The target is a response regulator from Aliikangiella, or possibly one domain of it.

Target sequence: MHLLVADDNEINLRVACAYLKALGIPAESIHTASNGREATELCDQQDFDLIFMDIQMPEVDGIEATRQILKNKEIKPAIVALTANTSEEAEREYRKAGMQMVLHKPVNKSAFMSALKLAQTT

Starting nanobody, numbered sequentially along the chain: DVQLQESGGGLVQAGGSLRLSCAASGSTLSDYAVGWWRQAPGKEREFVARILIGGNIKLADSVKGRFTISIDSAENTLALQMNRLKPEDTAVYYCFAIRTLEYWGQGTQVTVSS

Folding the sequences together gives this model.
């Protein structure tokens, strides 16, 4: 299992990684990106089972990054939105872009545990 | 909200087959990531199989080649075809759907005798 967390806020990345480690994910299985461009570049270099994608990132936002990744990958990751926006319109937009779940900020440990079920192998 | 109800469990001899079904109401299953988990007596619940929104399938290594997962969109049901059953497959099987929240069925018992 290989995971990617993309968020332009370093504190959010550290918190997400801490939750994933506490849920039993090995540190070497967790990758991070600080923006949408970096996320798409990492996906060009390897396959991920699950991506936690912050929506509001500069230059390449999470929706655009998701579309690029899913267009370019034959083996598609499960992509989960991270957002402060709770509107139904935003949720429909994220699903239309191909996201599997929407997690509302602030994201807690149980939300990460739920999303891990999308990539669980055991 | 979606409500899930499993059926098709029972007693079967080793080497036999069963087909589990999960009927959904309240929402369309293809709008969710869906799957099956199981729990053997005295053990934690474990992953069996799932289908992502868009159709991507994953099975646990212990069931690959023996189990098949599918959605019947017309009937709004999730199925698990279980072939070449082993005593180790004995468990309560739970249907599961996820989007923002998790939804679980009540479970159906599968017992595989030697």
């Amino acid at each position: 299992m290989h995971l990617l967390v993309a968020d332009d806020n370093e504190i959010n990345l550290r918190v997400a990684c801490a939750y994933l480690k506490a849920l039993g994910i090995p540190a070497e299985s967790i990758h991070t990106a600080s923006n949408g461009r970096e996320a798409t570049e990492l996906c060009d270099q390897q396959d991920f089972d699950l991506i936690f994608m912050d929506i509001q990132m500069p230059e390449v936002d999470g929706i655009e990054a998701t579309r690029q990744i899913l267009k370019n990958k034959e083996i598609k990751p499960a992509i989960v939105a991270l957002t402060a926006n709770t509107s139904e319109e935003a949720e429909r937009e994220y699903r239309k872009a191909g996201m599997q779940m929407v997690l509302h900020k602030p994201v807690n440990k149980s939300a990460f545990m739920s999303a891990l079920k999308l990539a669980q192998t055991t | 909200d979606v409500q899930l109800q499993e059926s098709g469990g029972g007693l079967v001899q080793a080497g036999g087959s069963l087909r589990l079904s999960c009927a959904a109401s309240g929402s369309t299953l293809s709008d969710y990531a869906v799957g099956w988990w199981r729990q053997a007596p005295g053990k934690e619940r474990e992953f069996v199989a799932r289908i992502l929104i868009g159709g991507n399938i994953k099975l646990a290594d212990s069931v690959k080649g023996r189990f098949t997962i599918s959605i019947d969109s017309a009937e709004n049901t999730l199925a698990l075809q279980m072939n070449r059953l082993k005593p180790e497959d004995t468990a309560v099987y739970y249907c599961f759907a996820i989007r923002t929240l998790e939804y679980w069925g009540q479970g159906t018992q599968v017992t595989v005798s030697s």

All structures and effects on binding described here are inferred by computation, not observed in experiments.

R99Q, in the binder's CDR3, is predicted to weaken binding to the target. In the starting design, R99 packs against target R95 despite their shared positive charge. Glutamine removes that repulsion but only grazes target R95, M101 and V102. The long arginine side chain apparently gains more from packing than it loses to charge, and the starting design remains the incumbent.

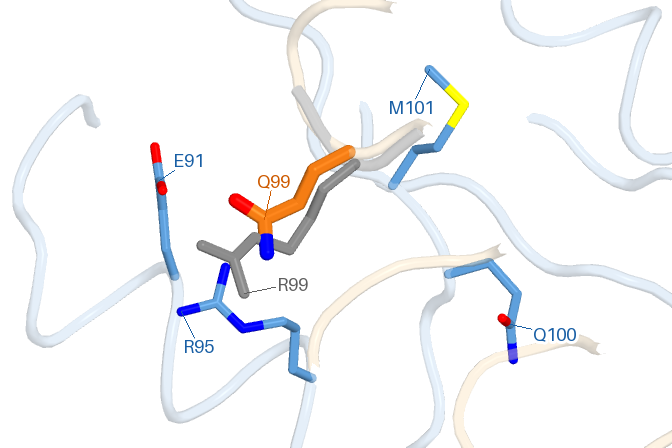
R99Q beside target E91, R95, Q100 and M101, with the old side chain in gray, the new one in orange and target residues in blue. These views use one predicted model apiece and draw its polar contacts as dashes; the text follows the consensus of the predictions, so the two can differ.

R50V, in CDR2, seems to diminish modelled affinity sharply. Binder R50 hydrogen-bonds to the backbone of target L118, whereas the valine variant cannot be placed on the target with confidence. Valine is short and has no side-chain donor, so the loss of that bond is a plausible cause.

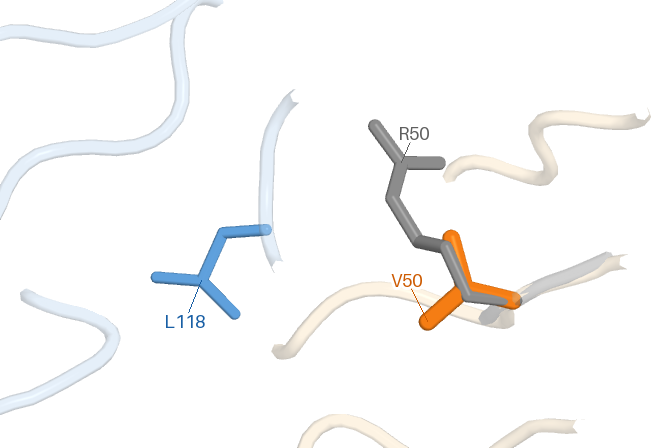
R50V near target L118, with the variant laid onto the earlier design's pose.

Under R99N/T100F, predicted affinity for the target goes far down. These CDR3 mutations replace the arginine that packs on target R95 and the threonine that hydrogen-bonds to target E91, and no reliable complex emerges. Asparagine has less reach than arginine, and phenylalanine puts a bulky ring where a hydroxyl was. This candidate alone cannot apportion the blame.

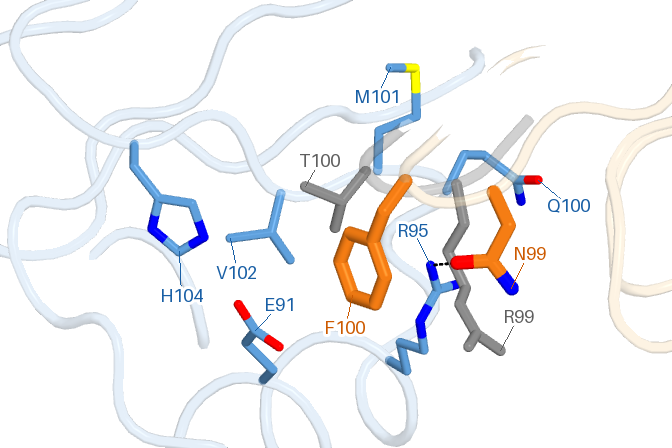
R99N/T100F among target E91, R95, Q100, M101, V102 and H104.

Predicted affinity for the D31T/I53L variant goes up. In CDR1, binder D31 has no persistent target contact, while T31 packs on target R95. In CDR2, L53 keeps the isoleucine's packing and backbone hydrogen bond with target Q100 and also reaches R95. Elsewhere, binder R99 gains a backbone-to-backbone hydrogen bond with target V102, and binder L52 loses its packing on target A78.

Arginine offers a stretch of hydrocarbon as well as a charge, which may explain why target R95 accommodates these uncharged neighbors. Neither mutation can be credited separately. Both are carried forward in the new incumbent.

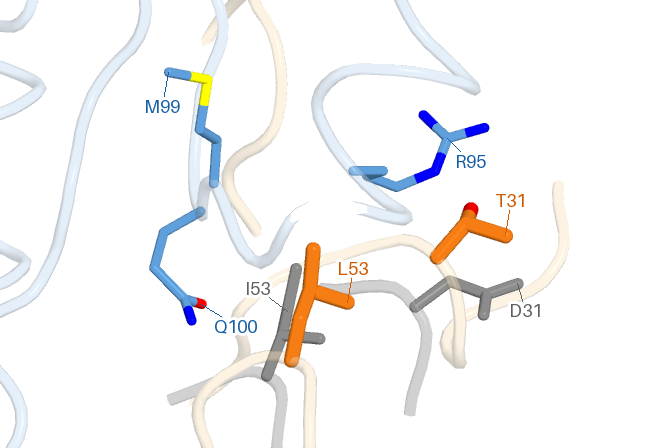
D31T/I53L with target R95, M99 and Q100.

Against the incumbent, the R99P variant loses heavily on predicted affinity. Binder R99, still near target R95, now forms a salt bridge with target E91 alongside its backbone bond to V102. With proline, the model finds no dependable binding mode. Proline removes the charge and the backbone NH and restricts the loop's shape, any of which could disrupt this arrangement.

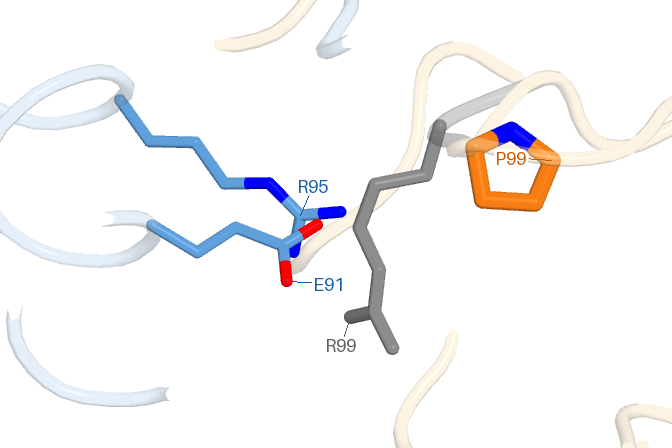
R99P near target E91 and R95.

L53P is expected to weaken binding greatly. Binder L53 packs on target R95 and Q100 and hydrogen-bonds to Q100 through its backbone, while the proline variant has no well-defined position on the target. The ring probably cannot match leucine's reach, and it may also distort the CDR2 backbone that makes the bond.

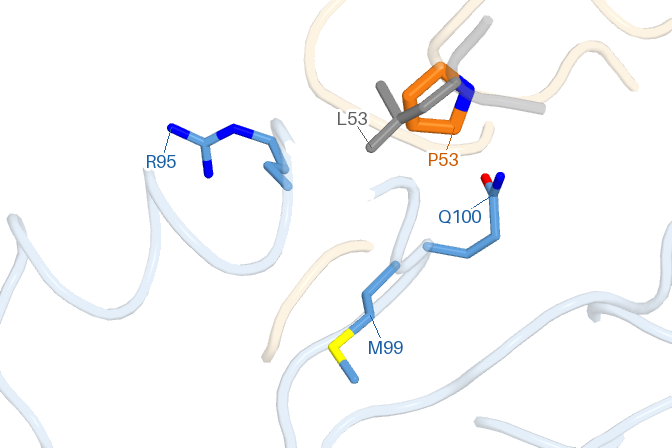
L53P near target R95, M99 and Q100, with the variant superimposed on the earlier design's pose.

L52F/F96L seems to diminish computed affinity severely. In the incumbent, L52 in CDR2 packs on target Q100, and F96 in CDR3 packs on target K117. Exchanging the two residue types leaves the complex unresolved. A rigid ring may fit poorly at binder position 52, or leucine may cover too little of the target lysine, but the two effects cannot be separated.

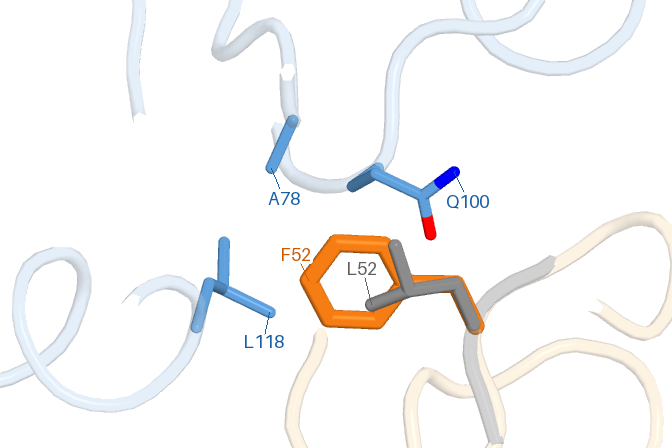
The L52F mutation near target A78, Q100 and L118, with the variant laid onto the earlier design's pose.

Under T100G, predicted affinity drops steeply. Binder T100 by now only brushes target E91 and the strand from M101 to H104, yet the glycine variant yields no trustworthy pose. Such light contacts do not explain so large a loss. One possibility is that glycine's flexibility loosens CDR3 right beside the backbone bond made by binder R99.

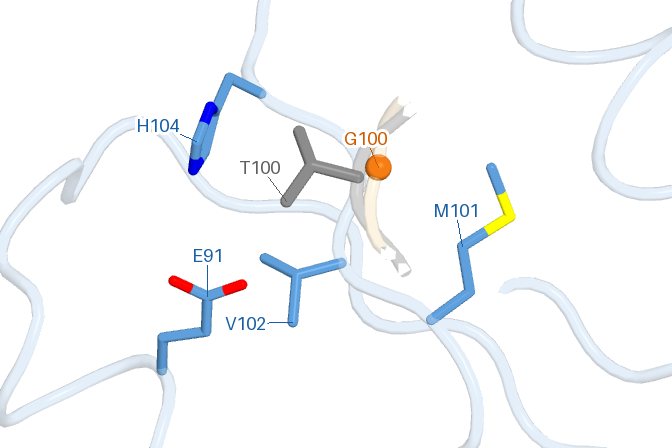
T100G near target E91, M101, V102 and H104, with the variant overlaid on the earlier design's pose.

Predicted affinity for the F96W variant rises. Both phenylalanine and tryptophan pack on target K117, so the contacts alone do not account for the gain. The larger indole may cover more of the lysine's hydrocarbon chain, and its electron-rich face is generally a good partner for a positive charge. W96 joins the incumbent.

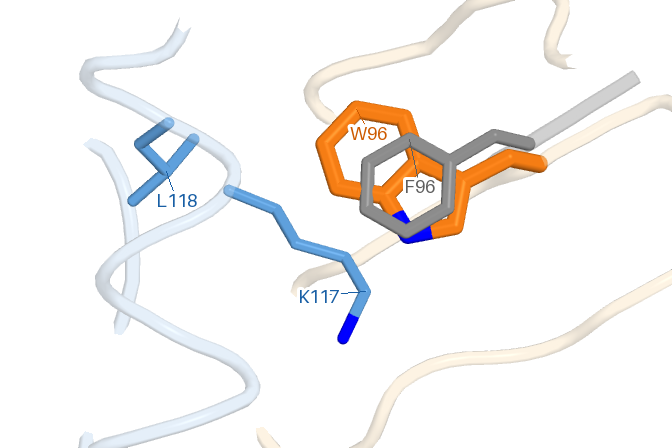
F96W beside target K117 and L118.

Against the incumbent, the K58S variant wins on predicted affinity. Binder K58, in CDR2, forms a salt bridge with target D49 in the starting design, but at this stage only packs on target T121 and T122. Serine makes no lasting contact. Meanwhile, binder R50 gains hydrogen bonds to the backbone of target K117 and L118 and packs on L118, although binder T100 loses packing on target V102.

The benefit therefore appears indirect: removing a long, positive side chain may let R50 settle against the end of the target helix. S58 is carried forward.

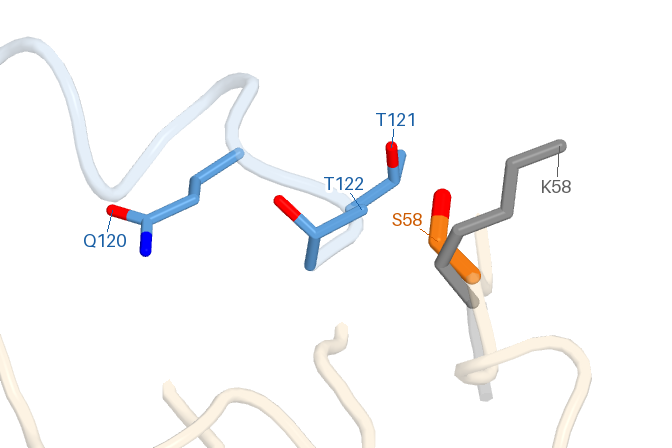
K58S near target Q120, T121 and T122.

R50G is predicted to weaken binding drastically. Binder R50 now hydrogen-bonds to the backbone of target K117, L118 and Q120 and packs on L118 and A119. Without its side chain, no convincing complex forms in the model. The C-terminal end of a helix exposes carbonyl oxygens that suit arginine's positive, donor-rich tip, and the losses with both glycine and valine suggest that this is an anchor.

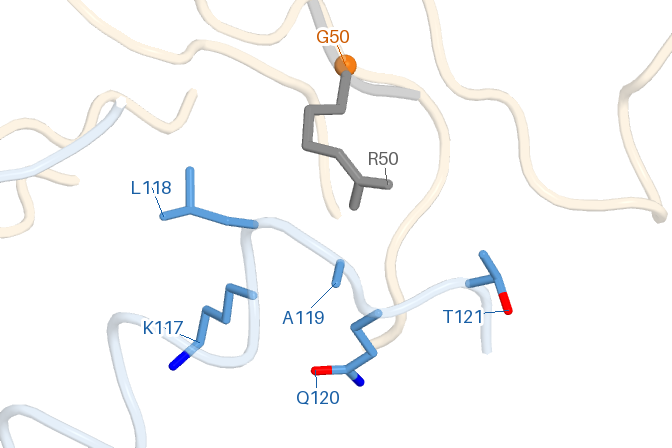
R50G near target K117 through T121, with the variant laid onto the earlier design's pose.

R99S seems to diminish predicted affinity. The incumbent's R99 packs on target E91, forms a salt bridge with it and bonds to the backbone of V102. Serine retains only glancing contact with target R95 and Q100 through V102. Binder T31 and L53 also lose their packing on target R95, as does binder T100 on E91, so the arginine may help to seat its neighbors.

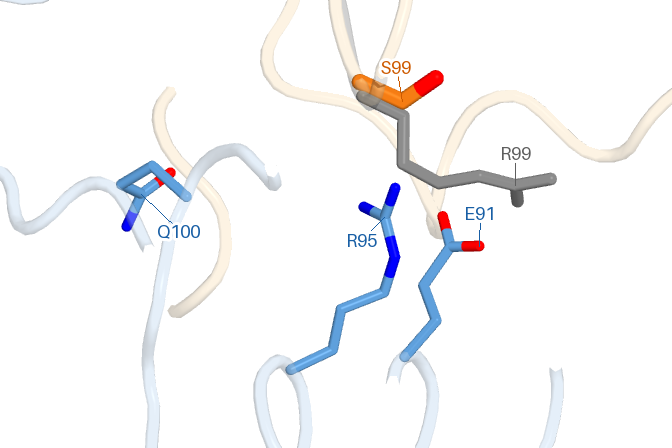
R99S with target E91, R95 and Q100.

Under R99A, computed affinity for the target goes down. Alanine keeps the backbone bond to target V102 but gives up the salt bridge and packing with E91. Binder T100 trades its packing on E91 for a hydrogen bond, and binder T31 no longer packs on target R95. The backbone bond evidently does not need arginine, but it appears insufficient to make up for the missing side chain.

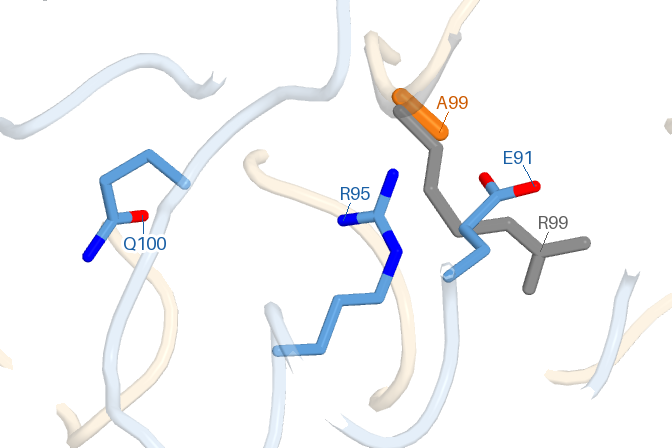
R99A with target E91, R95 and Q100.

Predicted affinity for the R50Y/T100S variant falls a long way. It replaces both the arginine that engages the target backbone at K117, L118 and Q120 and the threonine that packs on target E91, and its placement becomes uncertain. Tyrosine's neutral hydroxyl is unlikely to reproduce the arginine's bonds, while serine lacks threonine's methyl group. The other substitutions at binder position 50 make R50Y a likely contributor, but T100S is not tested alone.

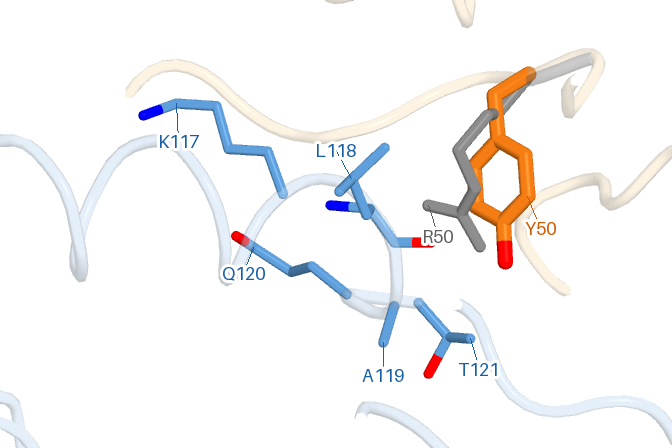
The R50Y mutation near target K117 through T121, with the variant superimposed on the earlier design's pose.

Against the incumbent, the R99N variant loses on modelled affinity. Like alanine, asparagine preserves the backbone bond to target V102 but loses the side-chain contacts with E91. Packing of binder T31 on target R95 and of binder T100 on E91 also disappears. Polarity seems a poor substitute for arginine's length and charge. The loss is milder than with R99N/T100F, which hints that phenylalanine hurts there, though the backgrounds differ.

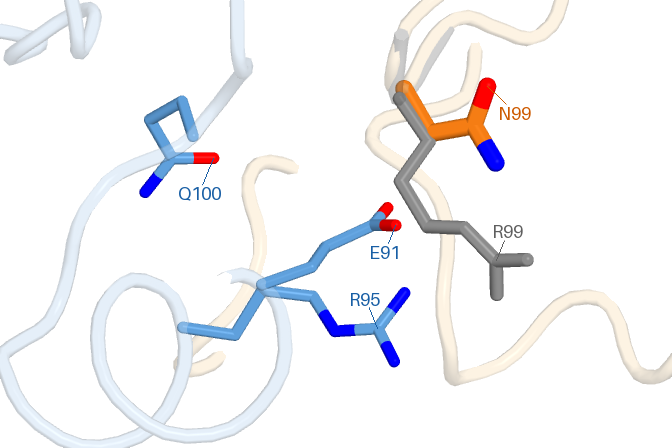
R99N with target E91, R95 and Q100.

A33R, in CDR1, is expected to weaken binding substantially. Binder A33 makes only faint contact with target Q100 and L118, and the arginine variant does not settle into a credible pose. The likely reason is crowding: a small residue can make little contact and still sit where a long, charged one has no room.

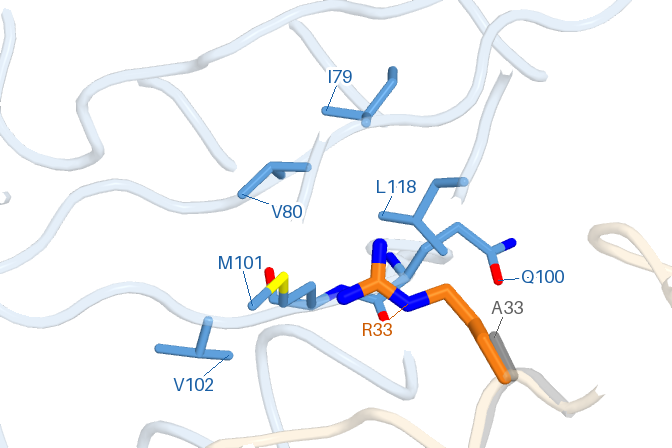
A33R among target I79, V80, Q100, M101, V102 and L118, with the variant laid onto the earlier design's pose.

L52R seems to leave predicted affinity roughly intact. Arginine keeps the leucine's packing on target Q100, adds packing on A78 and hydrogen-bonds to the backbone of L118. Binder T100 regains packing on target V102, while binder R99 loses its packing on E91. The new contacts may be offset by that loss or by the cost of partly burying a charge. The incumbent keeps L52.

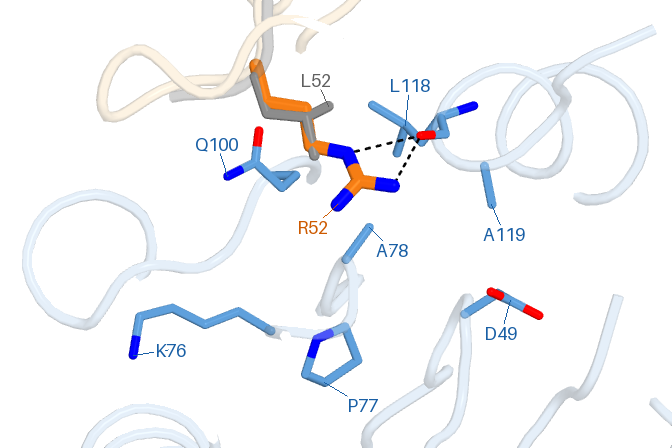
L52R among target D49, K76, P77, A78, Q100, L118 and A119, with the old and new side chains drawn.

Under L53E, predicted affinity goes down sharply. Glutamate keeps the backbone bond to target Q100 but loses the packing on R95 and Q100, and it forms no salt bridge with R95. Packing is also lost between binder T31 and target R95, binder I98 and target L118, and binder R99 and target E91. Despite the nearby positive charge, this position appears to need a nonpolar side chain with leucine's reach.

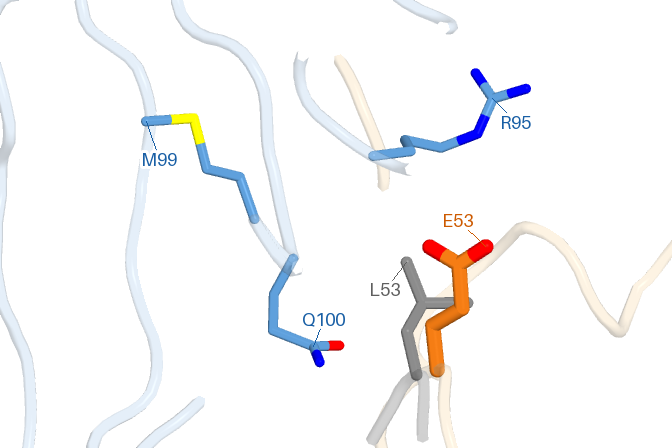
L53E with target R95, M99 and Q100.

The best design overall is D31T/I53L/K58S/F96W. It has a confidently modelled interface and is predicted to bind far better than the starting nanobody.

Final sequence: DVQLQESGGGLVQAGGSLRLSCAASGSTLSTYAVGWWRQAPGKEREFVARILLGGNISLADSVKGRFTISIDSAENTLALQMNRLKPEDTAVYYCWAIRTLEYWGQGTQVTVSS

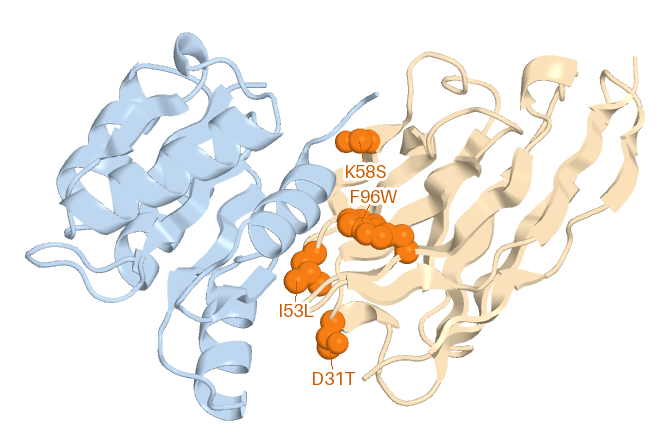
The whole final complex, with the target in pale blue, the binder in pale orange and the side chains that differ from the start as orange spheres.

Around target K117 through Q120, the predictions favor arginine at binder position 50 to engage the backbone, and tryptophan over phenylalanine at 96 to pack on K117. Serine is preferred to lysine at 58. Binder W37, W104 and E102 also surround target K117, with E102 supplying a salt bridge. Binder F47 packs on target Q120 and T121, and binder I98 on M101, S114 and L118. These supporting residues are never varied, so their preferences remain open.

Around target E91, R95, Q100 and V102, the predictions favor arginine at binder position 99, which pairs with E91 and outperforms every replacement tried despite lying near R95. They also favor threonine at 100 and the combination of threonine at 31 with leucine at 53, while position 52 accepts leucine or arginine. They argue against replacing either R50 or R99, and against proline or glutamate at 53, glycine at 100 and arginine in place of the small A33.